Minibinder design against an X8 domain-containing protein

The target was an X8 domain-containing protein from Poaceae, possibly a single domain of it.

Target sequence: MASSTTVRFIFCALMLLMHRTTYAAAARRAPNFQQNQDGKTWCVAKPSTGEDALRANLEFACSESDCSAIQGTGGCSPLYGGVLLSRASVAMNAYYQAKGRNSWNCFFNGTGLIAITDPSLGTCKYA

Starting binder sequence: MKDDSIFEKIEYRFDSEDDDYTTYIVMLKTKEGEVIILEVPISYDYNDDVEDKFEKFIEKLETDPEFQEEVFEKKYNGVFYLQ

All structures and binding outcomes described here were computed, not measured.

Step 1 changed the binder's tyrosine 12 to methionine and glutamate 34 to aspartate. Tyr12, in the first strand, had rested on the target's Ala30, and Glu34, in the third, on its Leu121. Computed binding went down, and the starting design was retained. The binder shifted, with Met12 only grazing target Arg29 and Asp34 scarcely reaching Leu121. The smaller side chains probably covered less surface, though their effects could not be separated.

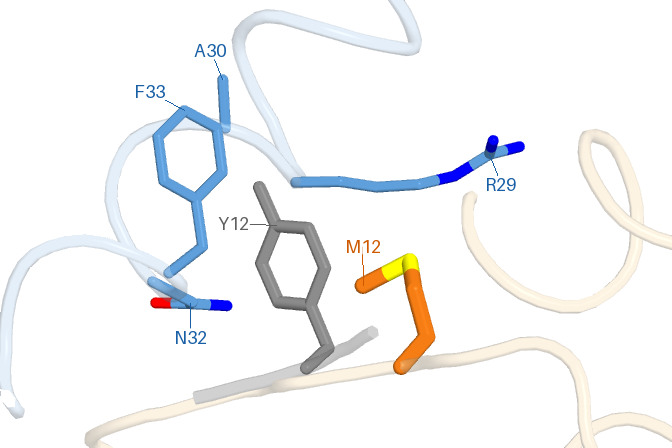
Tyrosine 12 to methionine near target Arg29 and Ala30, with the old side chain gray, the new one orange and target residues blue. Only one of the repeated predictions is pictured each time, with dashes for its possible hydrogen bonds; the text counts only contacts that most of the models share.

Step 2 took glycine 33 to leucine and glutamate 39 to serine, both in the third strand. Gly33 had brushed target Ser120 and Leu121, while Glu39 had lain against target Lys46 and Pro47 and hydrogen-bonded to the backbone and side chain of Ser48. Computed binding fell sharply, and the edits were dropped. The variant could not be placed reliably on the target. Serine may have been too short to reproduce the glutamate's hydrogen bonds.

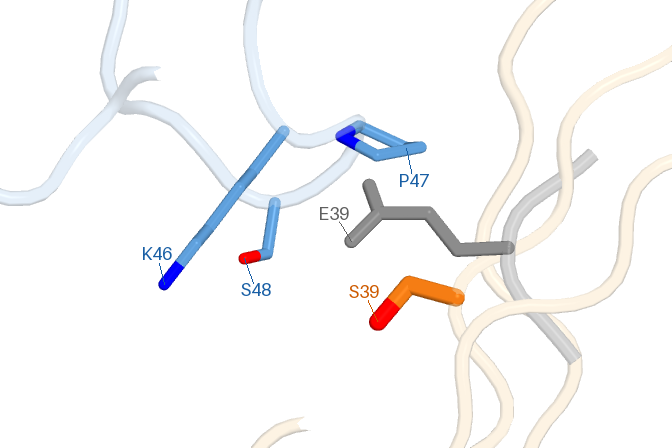
Glutamate 39 to serine beside target Lys46, Pro47 and Ser48.

Step 3 changed phenylalanine 14 to isoleucine and methionine 27 to arginine. Phe14, in the first strand, had made no lasting contact, whereas Met27, in the second, had sat on target Leu113 and Ala115. The pair was discarded after a large drop in computed binding. No dependable complex emerged, plausibly because a charged arginine suited that nonpolar patch poorly.

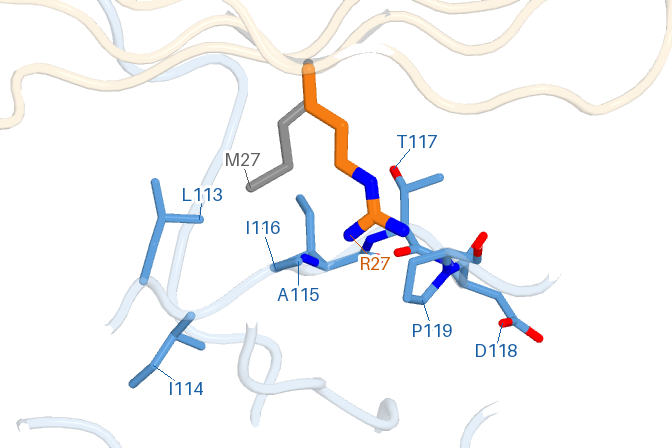
Methionine 27 to arginine, overlaid on the earlier pose, near target Leu113 and Ala115.

In step 4, the first strand received two edits, isoleucine 10 to arginine and glutamate 11 to phenylalanine. Ile10 had just reached target Asn32, and Glu11 had leaned on target Ile116 and hydrogen-bonded to Thr117. Computed binding went far down, so neither edit stayed. The binder's position became uncertain. A phenyl ring cannot make the glutamate's side-chain hydrogen bonds, which may have contributed.

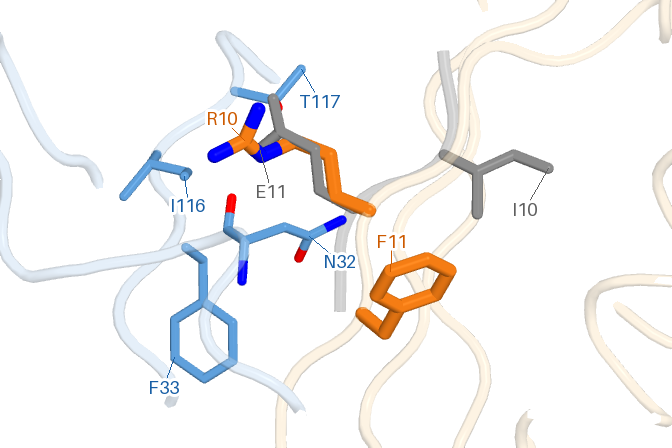
Glutamate 11 to phenylalanine and isoleucine 10 to arginine, overlaid on the earlier pose, with target Asn32, Ile116 and Thr117.

Step 5 changed glutamate 34 to valine and glutamate 39 to methionine. The former had touched target Leu121, and the latter the target loop from Lys46 to Ser48. Computed binding dropped steeply, leaving the start as the best design so far. No convincing arrangement was found. Methionine has roughly the reach of glutamate without its carboxylate, suggesting that length alone was not enough opposite Ser48.

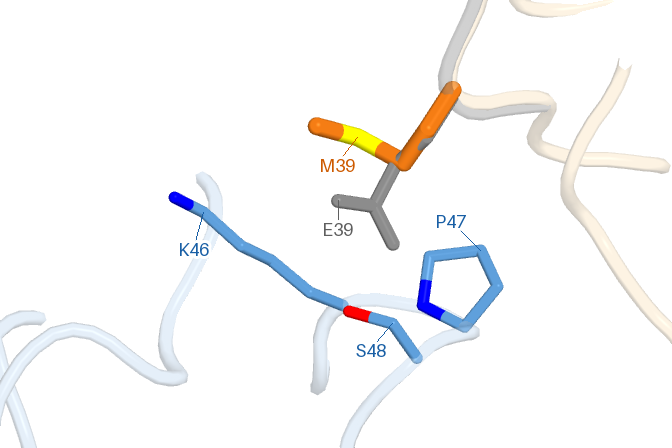
Glutamate 39 to methionine, overlaid on the earlier pose, beside target Lys46, Pro47 and Ser48.

Step 6 changed isoleucine 10 to leucine and arginine 13 to glutamine in the first strand. Ile10 had grazed target Asn32, and Arg13 had hydrogen-bonded to the backbone of target Ile114. Computed binding went up, and this became the best design so far. In a shifted pose, Gln13 kept that hydrogen bond, while Leu10 had no regular partner. A shorter, neutral side chain may have made the same bond at less cost, but neither edit was tested alone.

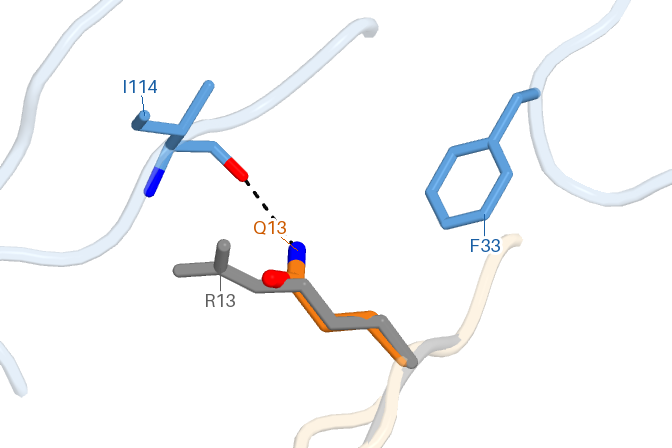
Arginine 13 to glutamine near target Phe33 and Ile114, with the old binder overlaid on the new pose.

Step 7 combined methionine 27 to phenylalanine with glutamate 39 to threonine. Met27 had rested on target Ala115, and Glu39 had touched target Pro47 and hydrogen-bonded to Ser48. Computed binding went down heavily, and both edits were set aside. The complex could not be modelled with confidence. Like serine and methionine, threonine lacked the carboxylate that seemed to suit the Ser48 loop.

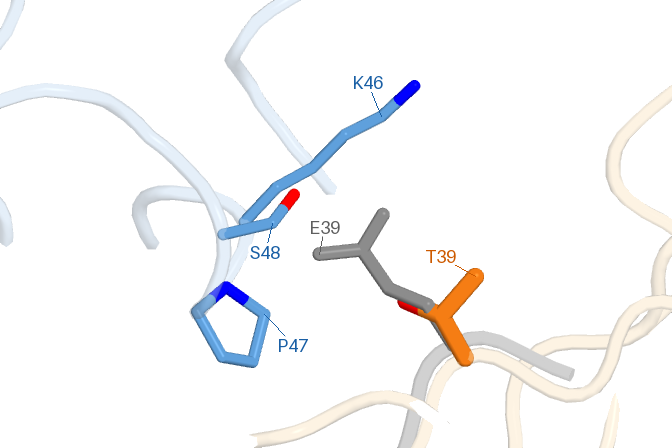
Glutamate 39 to threonine next to target Lys46, Pro47 and Ser48.

Step 8 changed glutamate 8 to aspartate in the first strand and valine 79 to isoleucine in a loop. Glu8 had had no consistent contact, and Val79 had skimmed target Ser48. Computed binding rose, and both edits were carried forward. Asp8 still had no steady partner and Ile79 still only skimmed Ser48, so their own contacts did not explain the gain. The binder did move, bringing its Glu11, Ile25 and Met27 against target Ala115, Lys46 and Thr117, respectively, while its Glu34 came off Leu121.

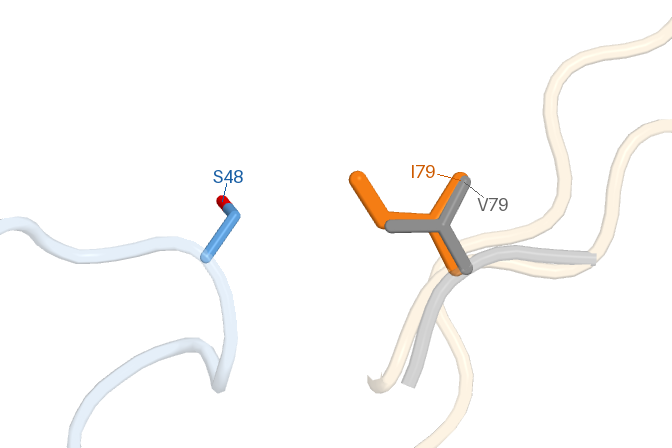
Valine 79 to isoleucine near target Ser48, with the old binder overlaid on the new pose.

Step 9 took lysine 9 to arginine and glutamate 11 to lysine. Lys9, in the first strand, had lightly touched target Thr117. Glu11 had lain on target Ala115 and Ile116, hydrogen-bonding to the backbones of Ile116 and Thr117 and to the Thr117 side chain. A large fall in computed binding ruled the pair out. There was no trustworthy pose, perhaps because lysine put a positive hydrogen-bond donor where an acceptor had fitted.

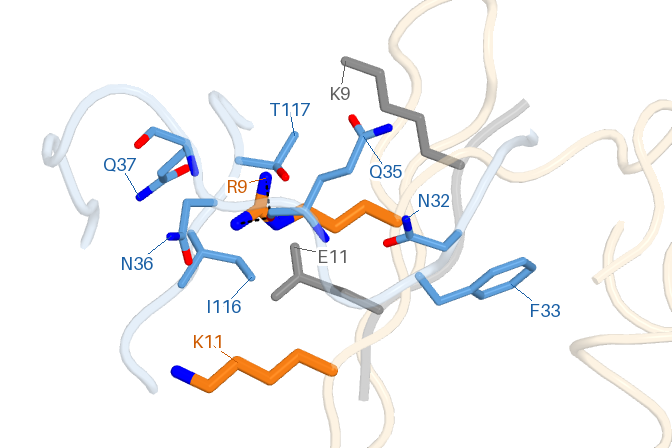
Glutamate 11 to lysine and lysine 9 to arginine, with target residues including Phe33, Ile116 and Thr117.

Step 10 changed lysine 29 to asparagine in the second strand and glutamate 51 to serine in the first helix. Lys29 had pressed against target Thr117 and hydrogen-bonded to the backbone of Asp118, while Glu51 had grazed target Thr22. Computed binding sank a long way, and the edits were not kept. The binder found no reliable placement. Asparagine may have fallen short of Asp118, or serine may have weakened the helix.

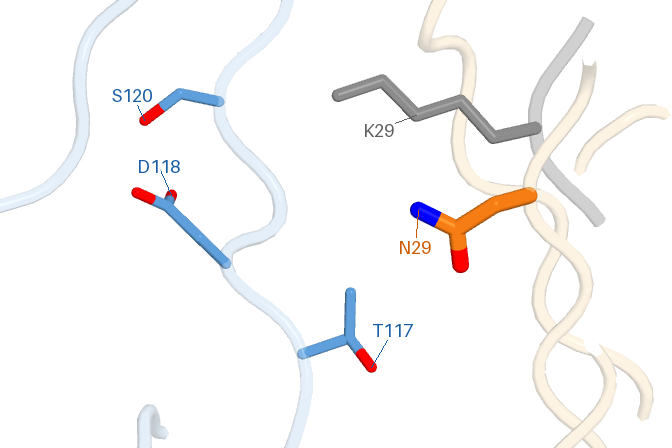
Lysine 29 to asparagine near target Thr117, Asp118 and Ser120.

Step 11 changed glutamate 11 to glutamine and lysine 29 to arginine. Glu11 had hydrogen-bonded to target Ile116 and Thr117, and Lys29 to the backbone of target Asp118. Computed binding went down sharply, so the step 8 design stood. The pose moved, and Gln11 touched target Phe33 and Ile116, keeping the bond to the Thr117 side chain but losing those to the backbone. Arg29 had no stable contact, and binder Ile25 and Met27 left target Lys46 and Thr117. These losses apparently outweighed the return of binder Glu34 to Leu121.

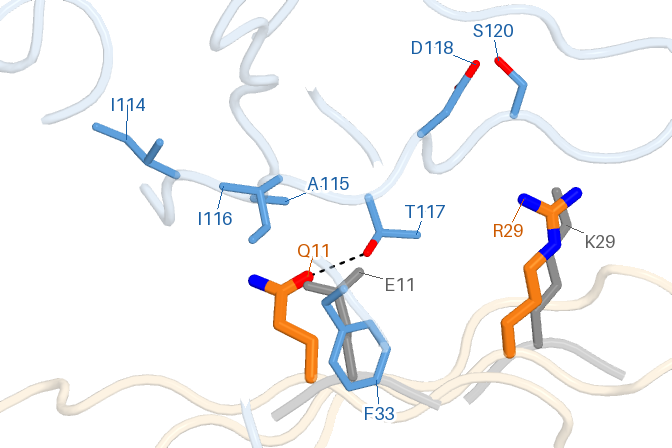
Glutamate 11 to glutamine and lysine 29 to arginine, with target Phe33, Ile116, Thr117 and Asp118.

Step 12 made a single edit, lysine 9 to valine, where the lysine had only brushed target Thr117. Computed binding went up, giving a new best design so far. The binder resettled with Val9 and Tyr12 against target Ala30, Leu10 against target Thr117 and Glu34 against target Leu121. Binder Met27 and Lys29 came away from Thr117, and Lys29 lost its bond to Asp118. Valine is compact, nonpolar and well suited to strands, so it probably helped the first strand lie along the target loop around Ala30.

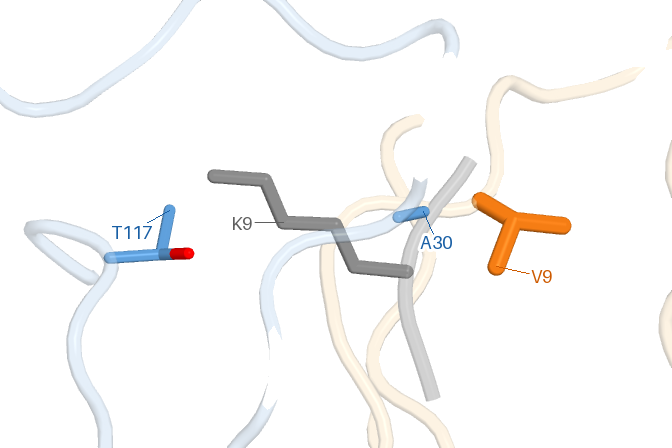
Lysine 9 to valine with target Ala30 and Thr117.

Step 13 changed glutamate 11 to tryptophan and glutamate 39 to valine. Glu11 had made hydrogen bonds to target Ile116 and Thr117, and Glu39 to target Ser48. Computed binding dropped far below that of the best design so far, and the variant was abandoned. No credible pose was obtained, as might be expected when two hydrogen-bonding carboxylates give way to largely nonpolar groups.

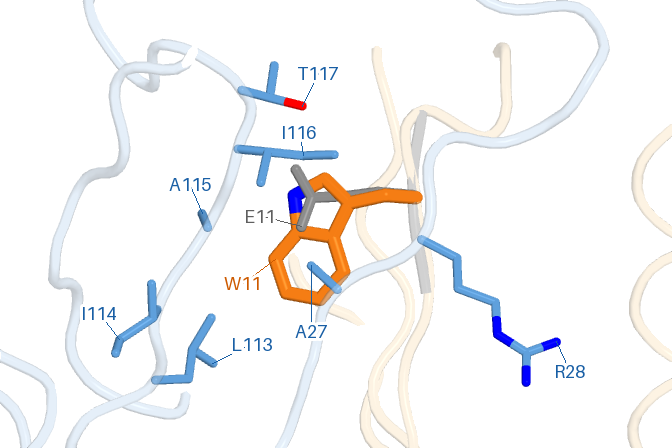
Glutamate 11 to tryptophan, overlaid on the earlier pose, near target Ala115, Ile116 and Thr117.

Step 14 paired glutamate 11 to glutamine with proline 41 to tyrosine. Glu11 had engaged target Ala115 through Thr117, while Pro41, in the third strand, had had no persistent contact. Computed binding went down, and neither edit was adopted. In the altered pose, Gln11 bonded to the backbones of target Ile114 and Ile116 but not to Thr117, and Tyr41 hardly reached target Ser48. Binder Met27 gained target Leu113, but Tyr12 left Ala30, Gln13 lost its bond to Ile114 and Ile25 left Lys46, which likely cost more than was gained.

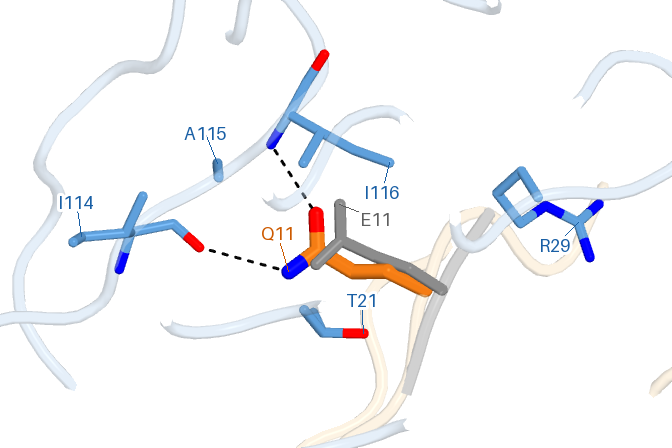
Glutamate 11 to glutamine near target Ile114, Ala115 and Ile116, with the old binder overlaid on the new pose.

Step 15 changed glutamate 11 to glutamine and methionine 27 to phenylalanine. Both old residues had touched target Ala115, and Glu11 had also bonded to Ile116 and Thr117. Computed binding held about level, and the step 12 design remained in place. Gln11 bonded to the target backbone at Ile114 and Ile116, and Phe27 spread over target Val44, Leu113 and Ala115. This wider nonpolar contact may have offset losses elsewhere, as binder Tyr12 gave up its backbone bond with target Arg28 and its contact with Ala30, and binder Gln13 left target Ala27. The tolerance of Phe27 also pointed to Thr39 as the likelier problem in step 7, although the backgrounds differed.

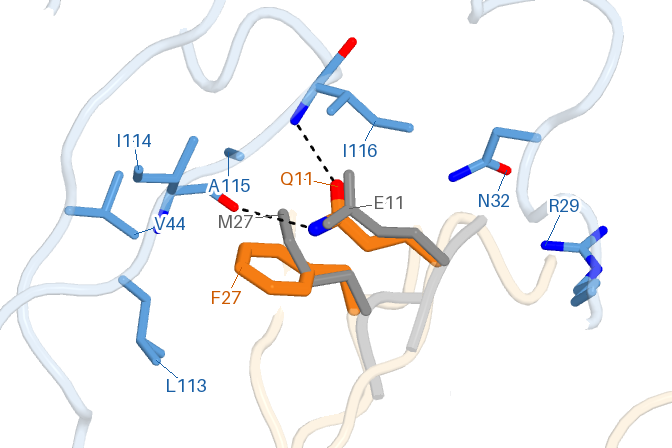
Glutamate 11 to glutamine and methionine 27 to phenylalanine, with target Val44 and Leu113 through Ile116.

Step 16 applied glutamate 11 to glutamine and lysine 29 to arginine to the design carrying Val9. Here Glu11 had bonded to target Ile116 and Thr117, but Lys29 had had no steady partner. Computed binding was essentially unchanged, and the edits were not taken up. Gln11 bonded to the backbones of target Ile114 and Ile116, and Arg29 to that of target Asp118. Binder Met27 gained target Leu113, while Gln13 lost its bond to Ile114 and Ile25 left Lys46. The same edits had been costly in step 11, perhaps because Lys29 then had contacts to lose.

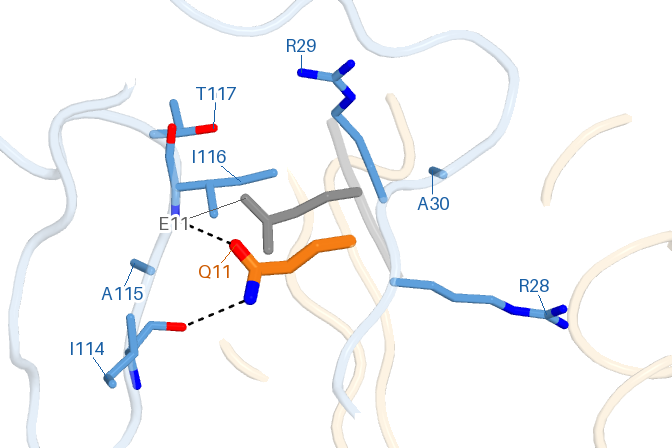
Glutamate 11 to glutamine among target Arg28 through Ala30 and Ile114 through Thr117.

Step 17 changed isoleucine 37 to valine in the third strand, where Ile37 had covered target Val44, Pro47 and Leu113. Computed binding stayed about the same, and Ile37 was retained. Val37 reached only Pro47. The binder also shifted, losing Val9's contact with target Ala30 and the backbone bonds from its Leu10 and Tyr12 to target Ala30 and Arg28. The contacts did not explain why these losses cost so little.

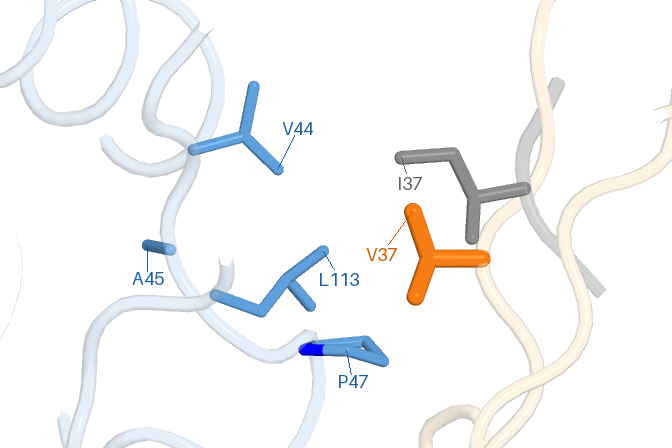
Isoleucine 37 to valine beside target Val44, Pro47 and Leu113.

Step 18 changed glutamate 11 to methionine and glycine 78 to tryptophan. Glu11 had bonded to target Ile116 and Thr117, and Gly78, in a loop, had grazed target Pro47. Computed binding went down by a wide margin, and the edits were rejected. In a displaced pose, Met11 touched Ile116 without hydrogen bonds and Trp78 lay on Pro47. Binder Tyr12 and Val35 gained target Arg29 and Thr117, but Val9 and Leu10 lost their links to Ala30, and Gln13 its bond to Ile114. The added packing apparently could not replace the missing hydrogen bonds.

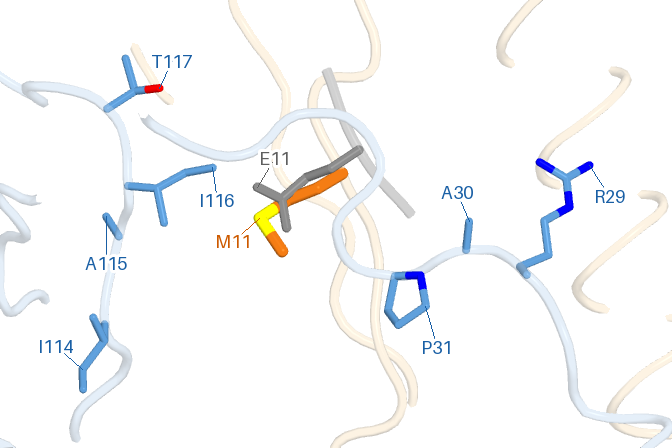
Glutamate 11 to methionine near target Ala30, Ile114, Ile116 and Thr117.

The best design overall came from step 12. It carried Asp8, Val9, Leu10, Gln13 and Ile79, its interface was predicted with confidence, and its computed binding was far above that of the start.

Final binder sequence: MKDDSIFDVLEYQFDSEDDDYTTYIVMLKTKEGEVIILEVPISYDYNDDVEDKFEKFIEKLETDPEFQEEVFEKKYNGIFYLQ

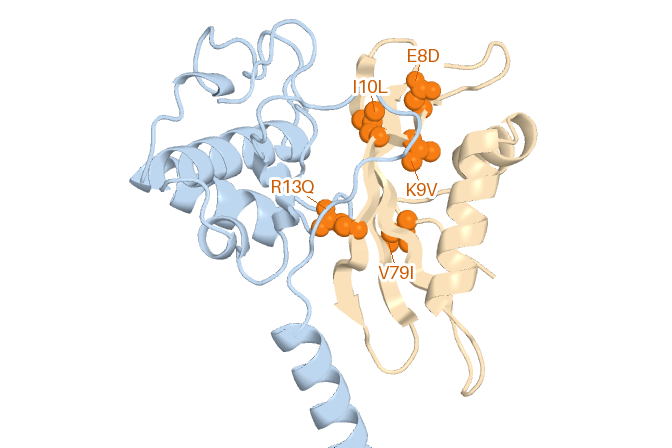
The whole final complex, with the target pale blue, the binder pale orange and side chains that differ from the start as orange spheres.

Taken together, the predictions favored glutamate at binder positions 11 and 39, the first hydrogen-bonding to target Ile116 and Thr117 and the second to target Ser48. Every variant that replaced Glu39, or put a nonpolar or positive residue at 11, fared far worse, though each carried a second edit. Variants with glutamine at 11 at best broke even.

The predictions also favored a first strand laid along the target's loop from Ala27 to Phe33, with a small nonpolar residue at 9 and backbone hydrogen bonds from Leu10 and Tyr12. Valine in place of lysine at 9 was the only gain traced to a single edit. Binder Gln13 bonded to target Ile114, and binder Asp15, never varied, formed a salt bridge with target Lys46.

Nonpolar side chains at binder positions 25, 27 and 37 covered target Val44, Pro47, Leu113 and Ala115, with some apparent latitude in size at 27 and 37. The predictions argued against putting a charge into that patch at 27, and against trading either of the two hydrogen-bonding glutamates for hydrophobic bulk.